Nanobody designs against a Burkholderia barstar family protein

The target is a barstar family protein from Burkholderia.

Target sequence: MIESTEAKHIAEECGHGDWLIIFLPAGIASKDQLFDAVRSTCPLVPPLYSNRSWDALADSLWSGLSEVEQERIAIFWPNAGRMKVLEPEAFSIVTDILIDLCASLADSNVTASRAKTLLIFQTSS

Starting nanobody (VHH), numbered sequentially along the chain: QVQLVETGGGLVQPGGSLKLSCAASGSIVSSYIMGWYRQAPGKQRELVATMFRGGSGASEDSVKGRFTISRDNAKNTVYLQMNSLKPEDTAVYYCNAKVYRSPEYNYWGQGTQVTVSS

Folding the sequences together gives this model.
Amino acid sequence: MIESTEAKHIAEECGHGDWLIIFLPAGIASKDQLFDAVRSTCPLVPPLYSNRSWDALADSLWSGLSEVEQERIAIFWPNAGRMKVLEPEAFSIVTDILIDLCASLADSNVTASRAKTLLIFQTSS
Amino acid sequence: QVQLVETGGGLVQPGGSLKLSCAASGSIVSSYIMGWYRQAPGKQRELVATMFRGGSGASEDSVKGRFTISRDNAKNTVYLQMNSLKPEDTAVYYCNAKVYRSPEYNYWGQGTQVTVSS
């Protein structure tokens, strides 16, 4: 978790490079809101039609991110601590999914040498 | 080469419990996304529960509250605790180890039969 002023500085630095920058909406507090946020801001292949399966979210997000043209992707999650407090089990699951995505997208063997850098910034506000 | 062996299936009455085990070769259960799937006769194989590499488990809605996935890294084993079993849970249960969208890194066990019948 980083401070919002640090996040703004990082986003400005990413804007000078060839990064895809994704901002999740503020106020995510639940599984449903997390699914809605990802659906509205992130590339998903295939599209998600329900908020029921974490596996489907992970799979669709992996495929969507792997297909963007940018080699570097940054996702900013404002006030991520809100979901951690309100739905801690769901927060743990999505956090594990995001960590897995960072690792698998960076793996040249898994990506057939089309590796990507994915950074996730969870901010205090 | 990854080998997965499921055990713990059997015949159980409705309302009963079973615990399935998936023993993996090598030290791999923390290196892959581990999953339990099931396939009833004449139906498509369906995901039941997922263990993400970080150790969080998620059960699919059809079994949420009744089935729990867990992992023991020291034993290189993933488990499925099945409670409040119903006849519709009758299926062959398969263990899976995968990386998303990679046919090369997608391994299946032989399956174990679970039969829920009075």
């Amino acid at each position: 978790m980083i401070e919002s002023t640090e996040a703004k500085h990082i986003a400005e630095e990413c804007g000078h490079g060839d990064w895809l920058i994704i901002f999740l909406p503020a106020g995510i507090a639940s599984k449903d809101q997390l699914f809605d946020a990802v659906r509205s801001t992130c590339p998903l292949v295939p599209p998600l039609y329900s908020n029921r399966s974490w596996d489907a979210l992970a799979d669709s997000l992996w495929s969507g991110l792997s297909e963007v043209e940018q080699e570097r992707i940054a996702i900013f999650w404002p006030n991520a601590g809100r979901m951690k407090v309100l739905e801690p089990e769901a927060f743990s699951i999505v956090t594990d999914i995001l960590i897995d995505l960072c690792a698998s997208l960076a793996d040249s063997n898994v990506t057939a040498s089309r590796a990507k850098t994915l950074l996730i910034f969870q901010t205090s506000s | 080469q990854v080998q997965l062996v499921e055990t713990g299936g059997g015949l159980v009455q409705p309302g009963g419990s079973l615990k399935l085990s998936c023993a993996a070769s090598g030290s791999i259960v923390s290196s892959y996304i581990m999953g339990w799937y099931r396939q009833a006769p004449g139906k498509q194989r369906e995901l039941v529960a997922t263990m993400f590499r970080g150790g969080s488990g998620a059960s699919e809605d059809s079994v949420k509250g009744r089935f729990t996935i867990s992992r023991d890294n020291a034993k290189n084993t993933v488990y499925l605790q099945m409670n409040s079993l119903k006849p519709e849970d009758t299926a062959v249960y398969y263990c899976n180890a995968k990386v998303y969208r990679s046919p090369e890194y997608n391994y299946w066990g032989q399956g174990t039969q679970v039969t829920v019948s009075s």

All structures and effects on binding reported here come from computation, not experiment.

1. Judged against the parent sequence, here the starting nanobody, the S56→G variant's predicted hold on the target is looser. In CDR2, S56 rests against target I93 and D96, and its hydroxyl hydrogen-bonds to target D96 and the S92 backbone. Glycine keeps only a backbone bond to target D96, which suggests that the small polar side chain helps seat the loop. The edit is dropped.

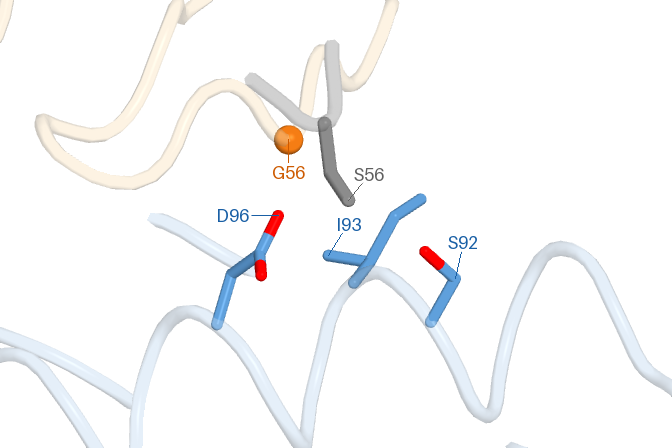
S56→G beside target S92, I93 and D96, with the old side chain in gray, the new residue in orange and target residues in blue. In every panel, a dashed line is a polar contact in that particular model; some don't hold up in repeat predictions, and the text doesn't count them.

2. The binder bearing G54→H, R101→Y and Y105→P is predicted to engage the target far less tightly than the parent sequence does. In the parent, R101 of CDR3 lies against target W62 and S63, while G54 of CDR2 and Y105 of CDR3 only graze the target. The variant cannot be placed reliably, so its contacts offer no explanation, and all three edits are dropped.

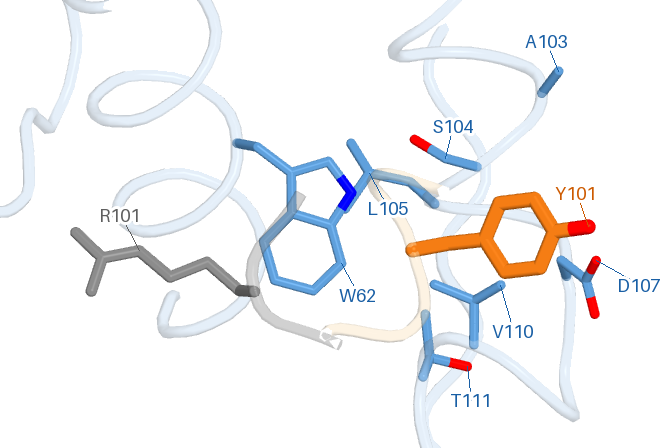
R101→Y near target W62, S104 and V110, with the variant overlaid on the parent pose.

3. The variant with R53→L, G57→R and K98→R is expected to engage the target much less strongly than the parent sequence does. The parent has salt bridges from R53 of CDR2 to target D100 and from K98 of CDR3 to target D55, and its G57 brushes target I93. Leucine offers a carboxylate no polar partner, which may contribute, but no dependable pose emerges to support this. None of the edits is kept.

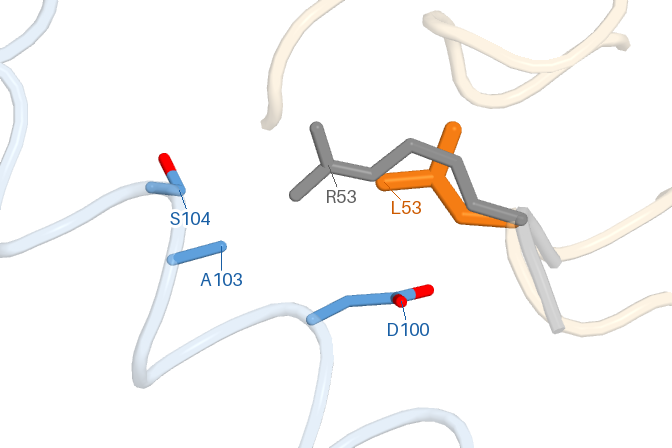
R53→L beside target D100, A103 and S104.

4. Compared with the parent sequence, the variant with T50→N and R53→Y has a far looser modelled hold. Both positions are in CDR2, where T50 lightly touches target D55 and R53 pairs with target D100. Tyrosine may fit poorly against that aspartate, although the variant's placement is uncertain and the two edits cannot be separated. The parent sequence stands.

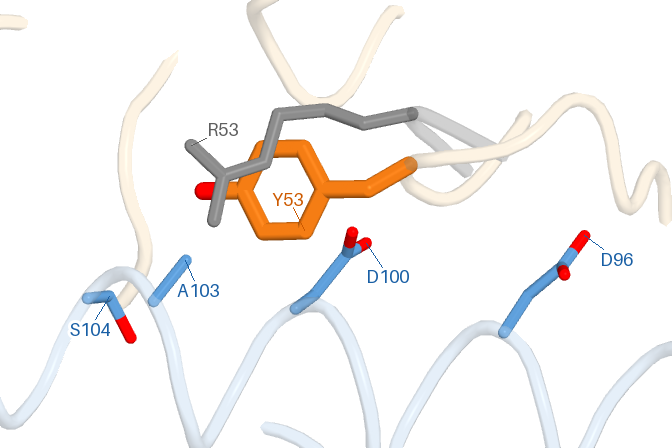
R53→Y near target D96, D100 and S104, with the variant overlaid on the parent pose.

5. The binder bearing F52→Y and R53→T is predicted to engage the target more tightly than the parent sequence does. In CDR2, Y52 keeps the ring's packing against target I93 and I97, loses target W54 and adds a hydrogen bond to the target D55 backbone. T53 replaces the salt bridge to target D100 with a hydrogen bond, so a positive charge appears unnecessary here. Elsewhere, binder K98 gains a salt bridge to target D59, and binder Y100 trades target D55 for target D100 and L101. Neither edit can be credited alone, and both enter the parent sequence.

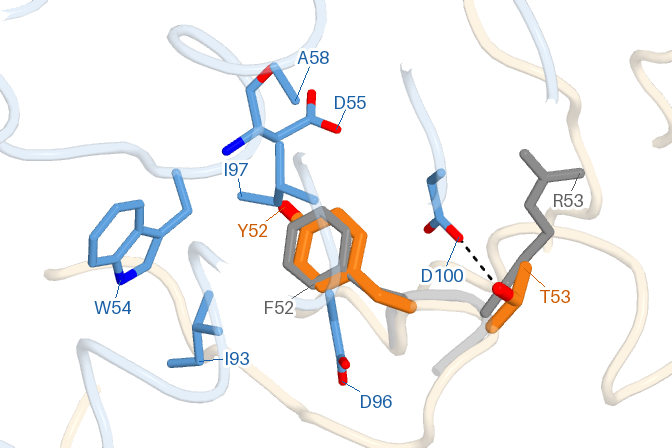
F52→Y and R53→T among target W54, D55, I93, I97 and D100.

6. The variant with I33→R, Y52→F and S56→T is computed to engage the target more strongly than the parent sequence does. In CDR1, I33 hardly reaches the target, whereas R33 forms salt bridges with target D55 and D59, the acidic pair that binder K98 also meets. The restored F52 gives up a hydrogen bond but packs more broadly, against target W54, D55, I93, D96 and I97. T56 retains serine's bonds to target D96, which the backbones of binder G54 and G55 now join. Charge pairing and a closer CDR2 fit may both contribute, and all three edits are carried forward.

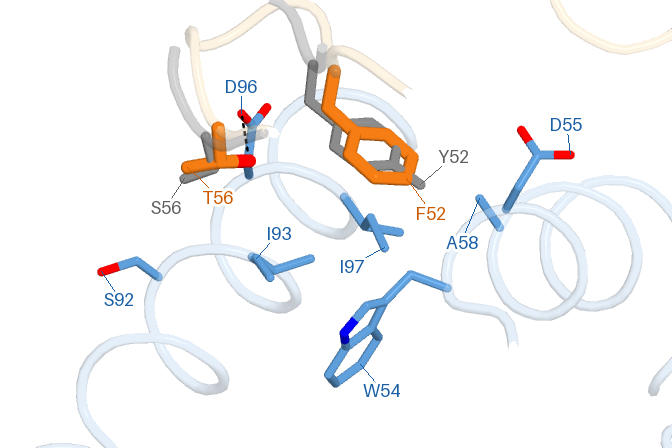
Y52→F and S56→T among target W54, S92, I93, D96 and I97.

7. Judged against the parent sequence, the variant with F52→V and G55→P has a much looser predicted hold. Valine removes the ring that covers target W54, I93 and I97. Proline restricts the CDR2 backbone and lacks the amide hydrogen that G55 can donate to target D96. Either could be costly, but without a reliable pose both remain inferences. Neither edit is kept.

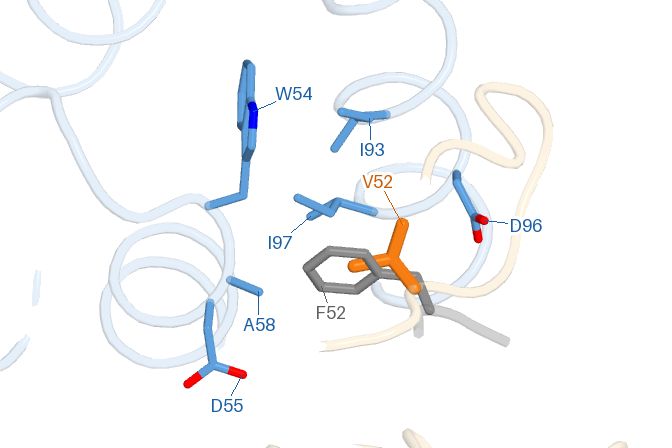
F52→V near target W54, I93 and I97, with the variant overlaid on the parent pose.

8. The binder bearing T53→P, K98→R and R101→S is expected to engage the target less tightly than the parent sequence does. P53 still touches target D100 but loses the hydrogen bond, and the short S101 only skims target W62, against which arginine packs. R98 preserves the salt bridges to target D55 and D59, and binder T50 gains a bond to the former. The losses at binder positions 53 and 101 therefore seem the likelier causes. The edits are dropped.

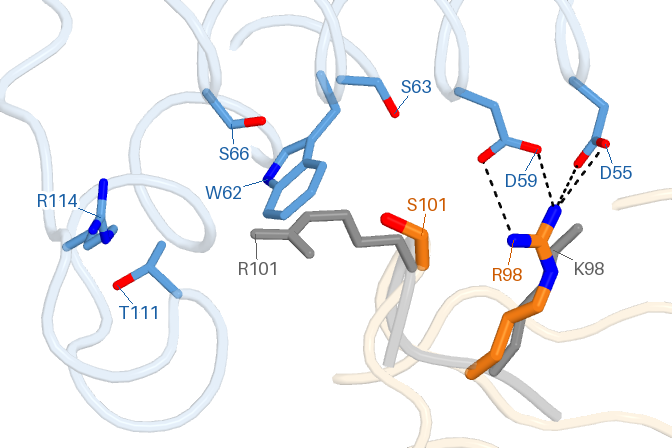
R101→S and K98→R beside target D55, D59, W62 and S63.

9. The variant with F52→S and G57→T is predicted to engage the target far less strongly than the parent sequence does. In the parent's CDR2, G57 makes only glancing contact with target I93, while F52 spans the hydrophobic patch around it. A small polar serine would probably leave that patch uncovered, though the variant yields no trustworthy pose and the second edit may also matter. The parent sequence is unchanged.

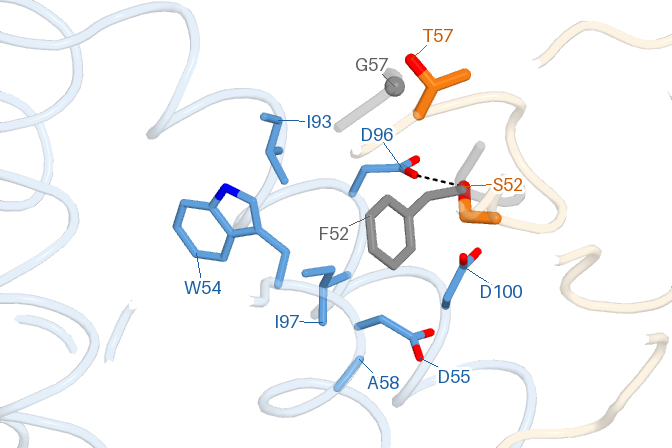
F52→S and G57→T near target W54, I93 and I97.

10. Relative to the parent sequence, the variant with R33→H and T53→L has a far looser computed hold. The salt bridges from R33 to target D55 and D59 disappear, as does the bond from T53 to target D100. The binder shifts: H33 meets target W62 and the V110 backbone, L53 lies loosely near target V45 and P46, and binder F52, G54 and G55 lose their contacts with target D96. The replaced polar side chains plausibly help align the binder on the acidic surface. Both edits are dropped.

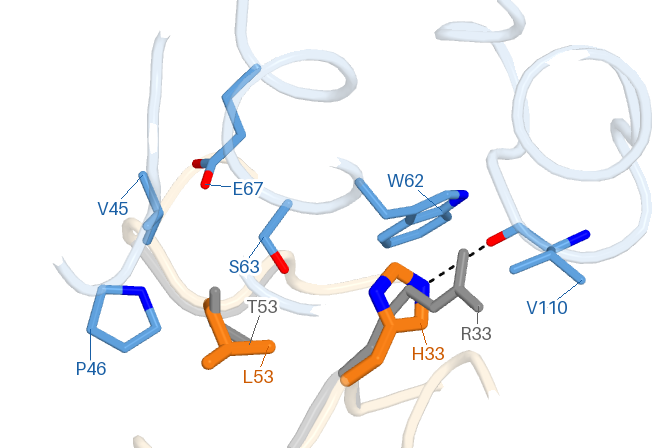
R33→H and T53→L with target V45, P46, W62 and V110, the parent binder overlaid on the variant's pose.

11. The binder bearing R33→I and K98→F is modelled as engaging the target much less tightly than the parent sequence does. R33 of CDR1 and K98 of CDR3 both pair with target D55 and D59, which hydrophobic side chains cannot do. No reliable pose results. Earlier designs do adopt a pose with I33, which points to F98, or to losing both charges together, as the likely difficulty. Neither edit is retained.

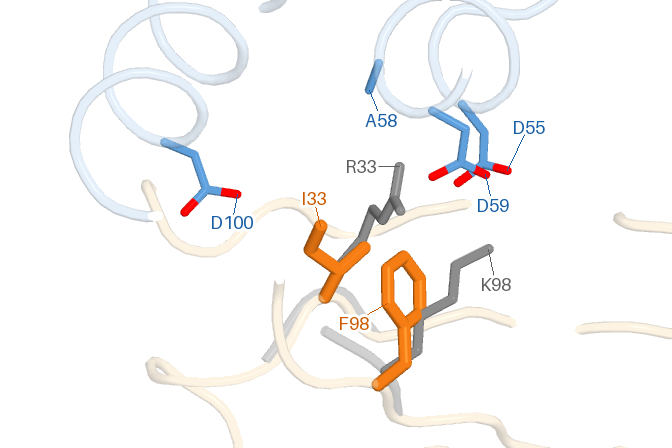
R33→I and K98→F near target D55 and D59, with the variant overlaid on the parent pose.

12. The variant with G54→R, T56→S and K98→R is expected to engage the target far less strongly than the parent sequence does. It adopts a different pose, in which binder positions 54 and 56 no longer bond to target D96. R54 instead forms salt bridges with target D55 and D100, S56 bonds to target D55, and R98 has no consistent partner. Since S56 and R98 each fit the usual pose in earlier designs, R54 is the likeliest cause of the rearrangement. The edits are dropped.

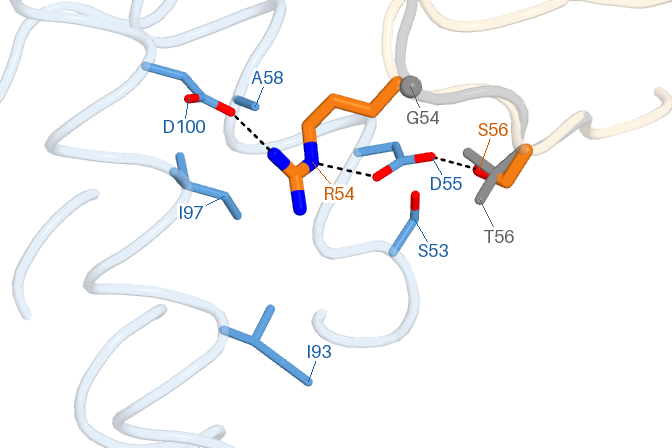
T56→S and G54→R with target D55, I97 and D100, the parent binder overlaid on the variant's pose.

13. Judged against the parent sequence, the Y100→F variant's predicted hold is about the same. In CDR3, F100 keeps the ring's contacts with target A58, W62, D100, L101 and S104 but loses the hydrogen bond to target D100. Binder R101 gains contacts with target V45 and D59, and binder Y105 with target V110, while framework E60 and D61 lose contacts with target S53 and R52. These changes may offset one another. The parent sequence keeps Y100.

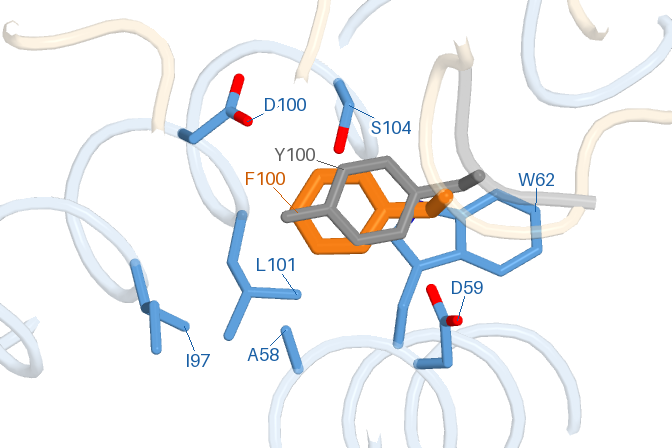
Y100→F among target A58, W62, D100, L101 and S104.

14. The binder bearing Y100→Q is predicted to engage the target more tightly than the parent sequence does. Glutamine gives up packing against target A58 and L101 but still lies against target W62, and it hydrogen-bonds to target S104 as well as D100. Binder R101 and Y105 make the same gains as in design 13, this time with the framework contacts intact. A flexible amide that both donates and accepts hydrogen bonds appears to suit this partly polar site better than either ring. The edit enters the parent sequence.

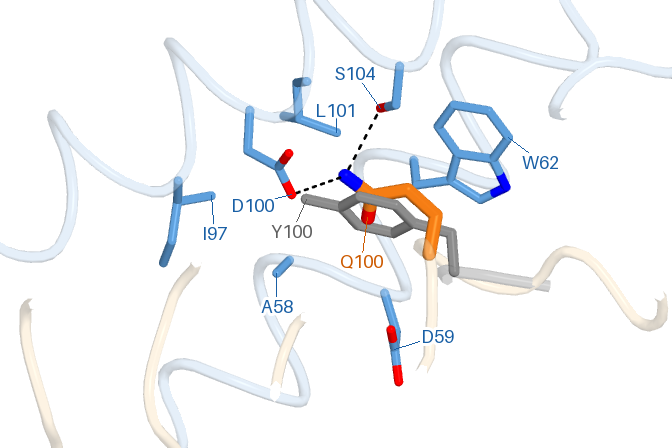
Y100→Q among target A58, W62, D100, L101 and S104.

15. The G55→M variant is computed to engage the target far less strongly than the parent sequence does. G55 bonds to target D96 through its backbone, and this single edit leaves the binder without a dependable pose. Methionine still has an amide hydrogen, so the inferred problem is its bulk, or a CDR2 turn that needs backbone angles best suited to glycine. The edit is dropped.

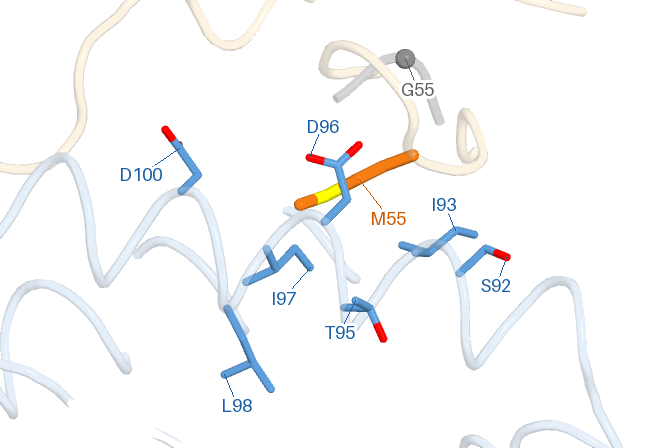
G55→M near target S92, I93 and D96, with the variant overlaid on the parent pose.

16. Compared with the parent sequence, the variant with G55→E and Y105→F has a much looser modelled hold. In the parent's CDR3, Y105 rests on target N109 and V110, a role phenylalanine could plausibly fill. Glutamate would add both bulk and negative charge beside target D96. The variant cannot be placed with confidence, but design 15 makes the loss of glycine the stronger suspect. Neither edit is kept.

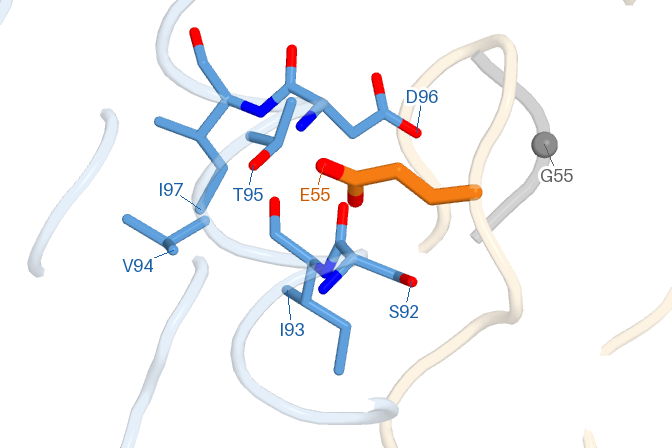
G55→E near target S92, I93 and D96, with the variant overlaid on the parent pose.

Design 14 is the best overall. It differs from the starting nanobody by I33→R, R53→T, S56→T and Y100→Q, has a confidently modelled interface, and is predicted to bind far better than the start.

Final sequence: QVQLVETGGGLVQPGGSLKLSCAASGSIVSSYRMGWYRQAPGKQRELVATMFTGGTGASEDSVKGRFTISRDNAKNTVYLQMNSLKPEDTAVYYCNAKVQRSPEYNYWGQGTQVTVSS

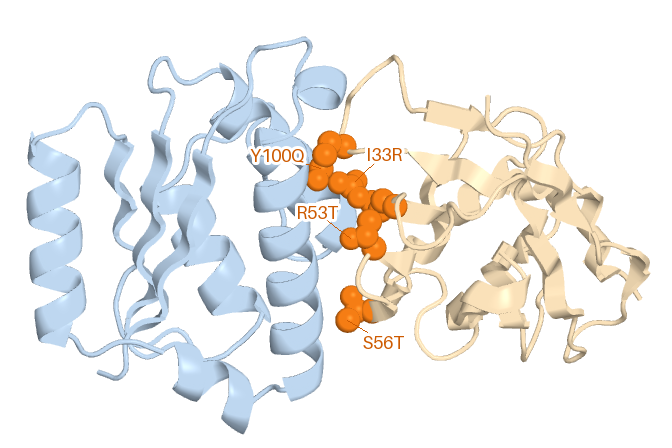
The final complex, with the target in pale blue, the binder in pale orange and the side chains that differ from the start as orange spheres.

The predictions favor a binder that supplies partners for this target's helical aspartates and covers the hydrophobic patch beside them. Positive side chains at binder positions 33 and 98 pair with target D55 and D59, and an aromatic ring at 52, phenylalanine in the best design, covers target W54, I93 and I97. Small hydroxyl-bearing residues at binder positions 53 and 56 bond to target D100 and D96 respectively, while glycines at 54 and 55 offer their backbones to target D96. In CDR3, glutamine is preferred to an aromatic ring at 100, where it reaches target D100 and S104, and R101 adds contacts around target W62.

The predictions disfavor replacing binder G55 or removing the side chain at 56, each shown by a single edit. Less certainly, because the edits come in combination, they also disfavor a bulky residue at binder position 54, a small non-aromatic one at 52, leucine, proline or tyrosine at 53, and loss of the positive charges at 33 and 98.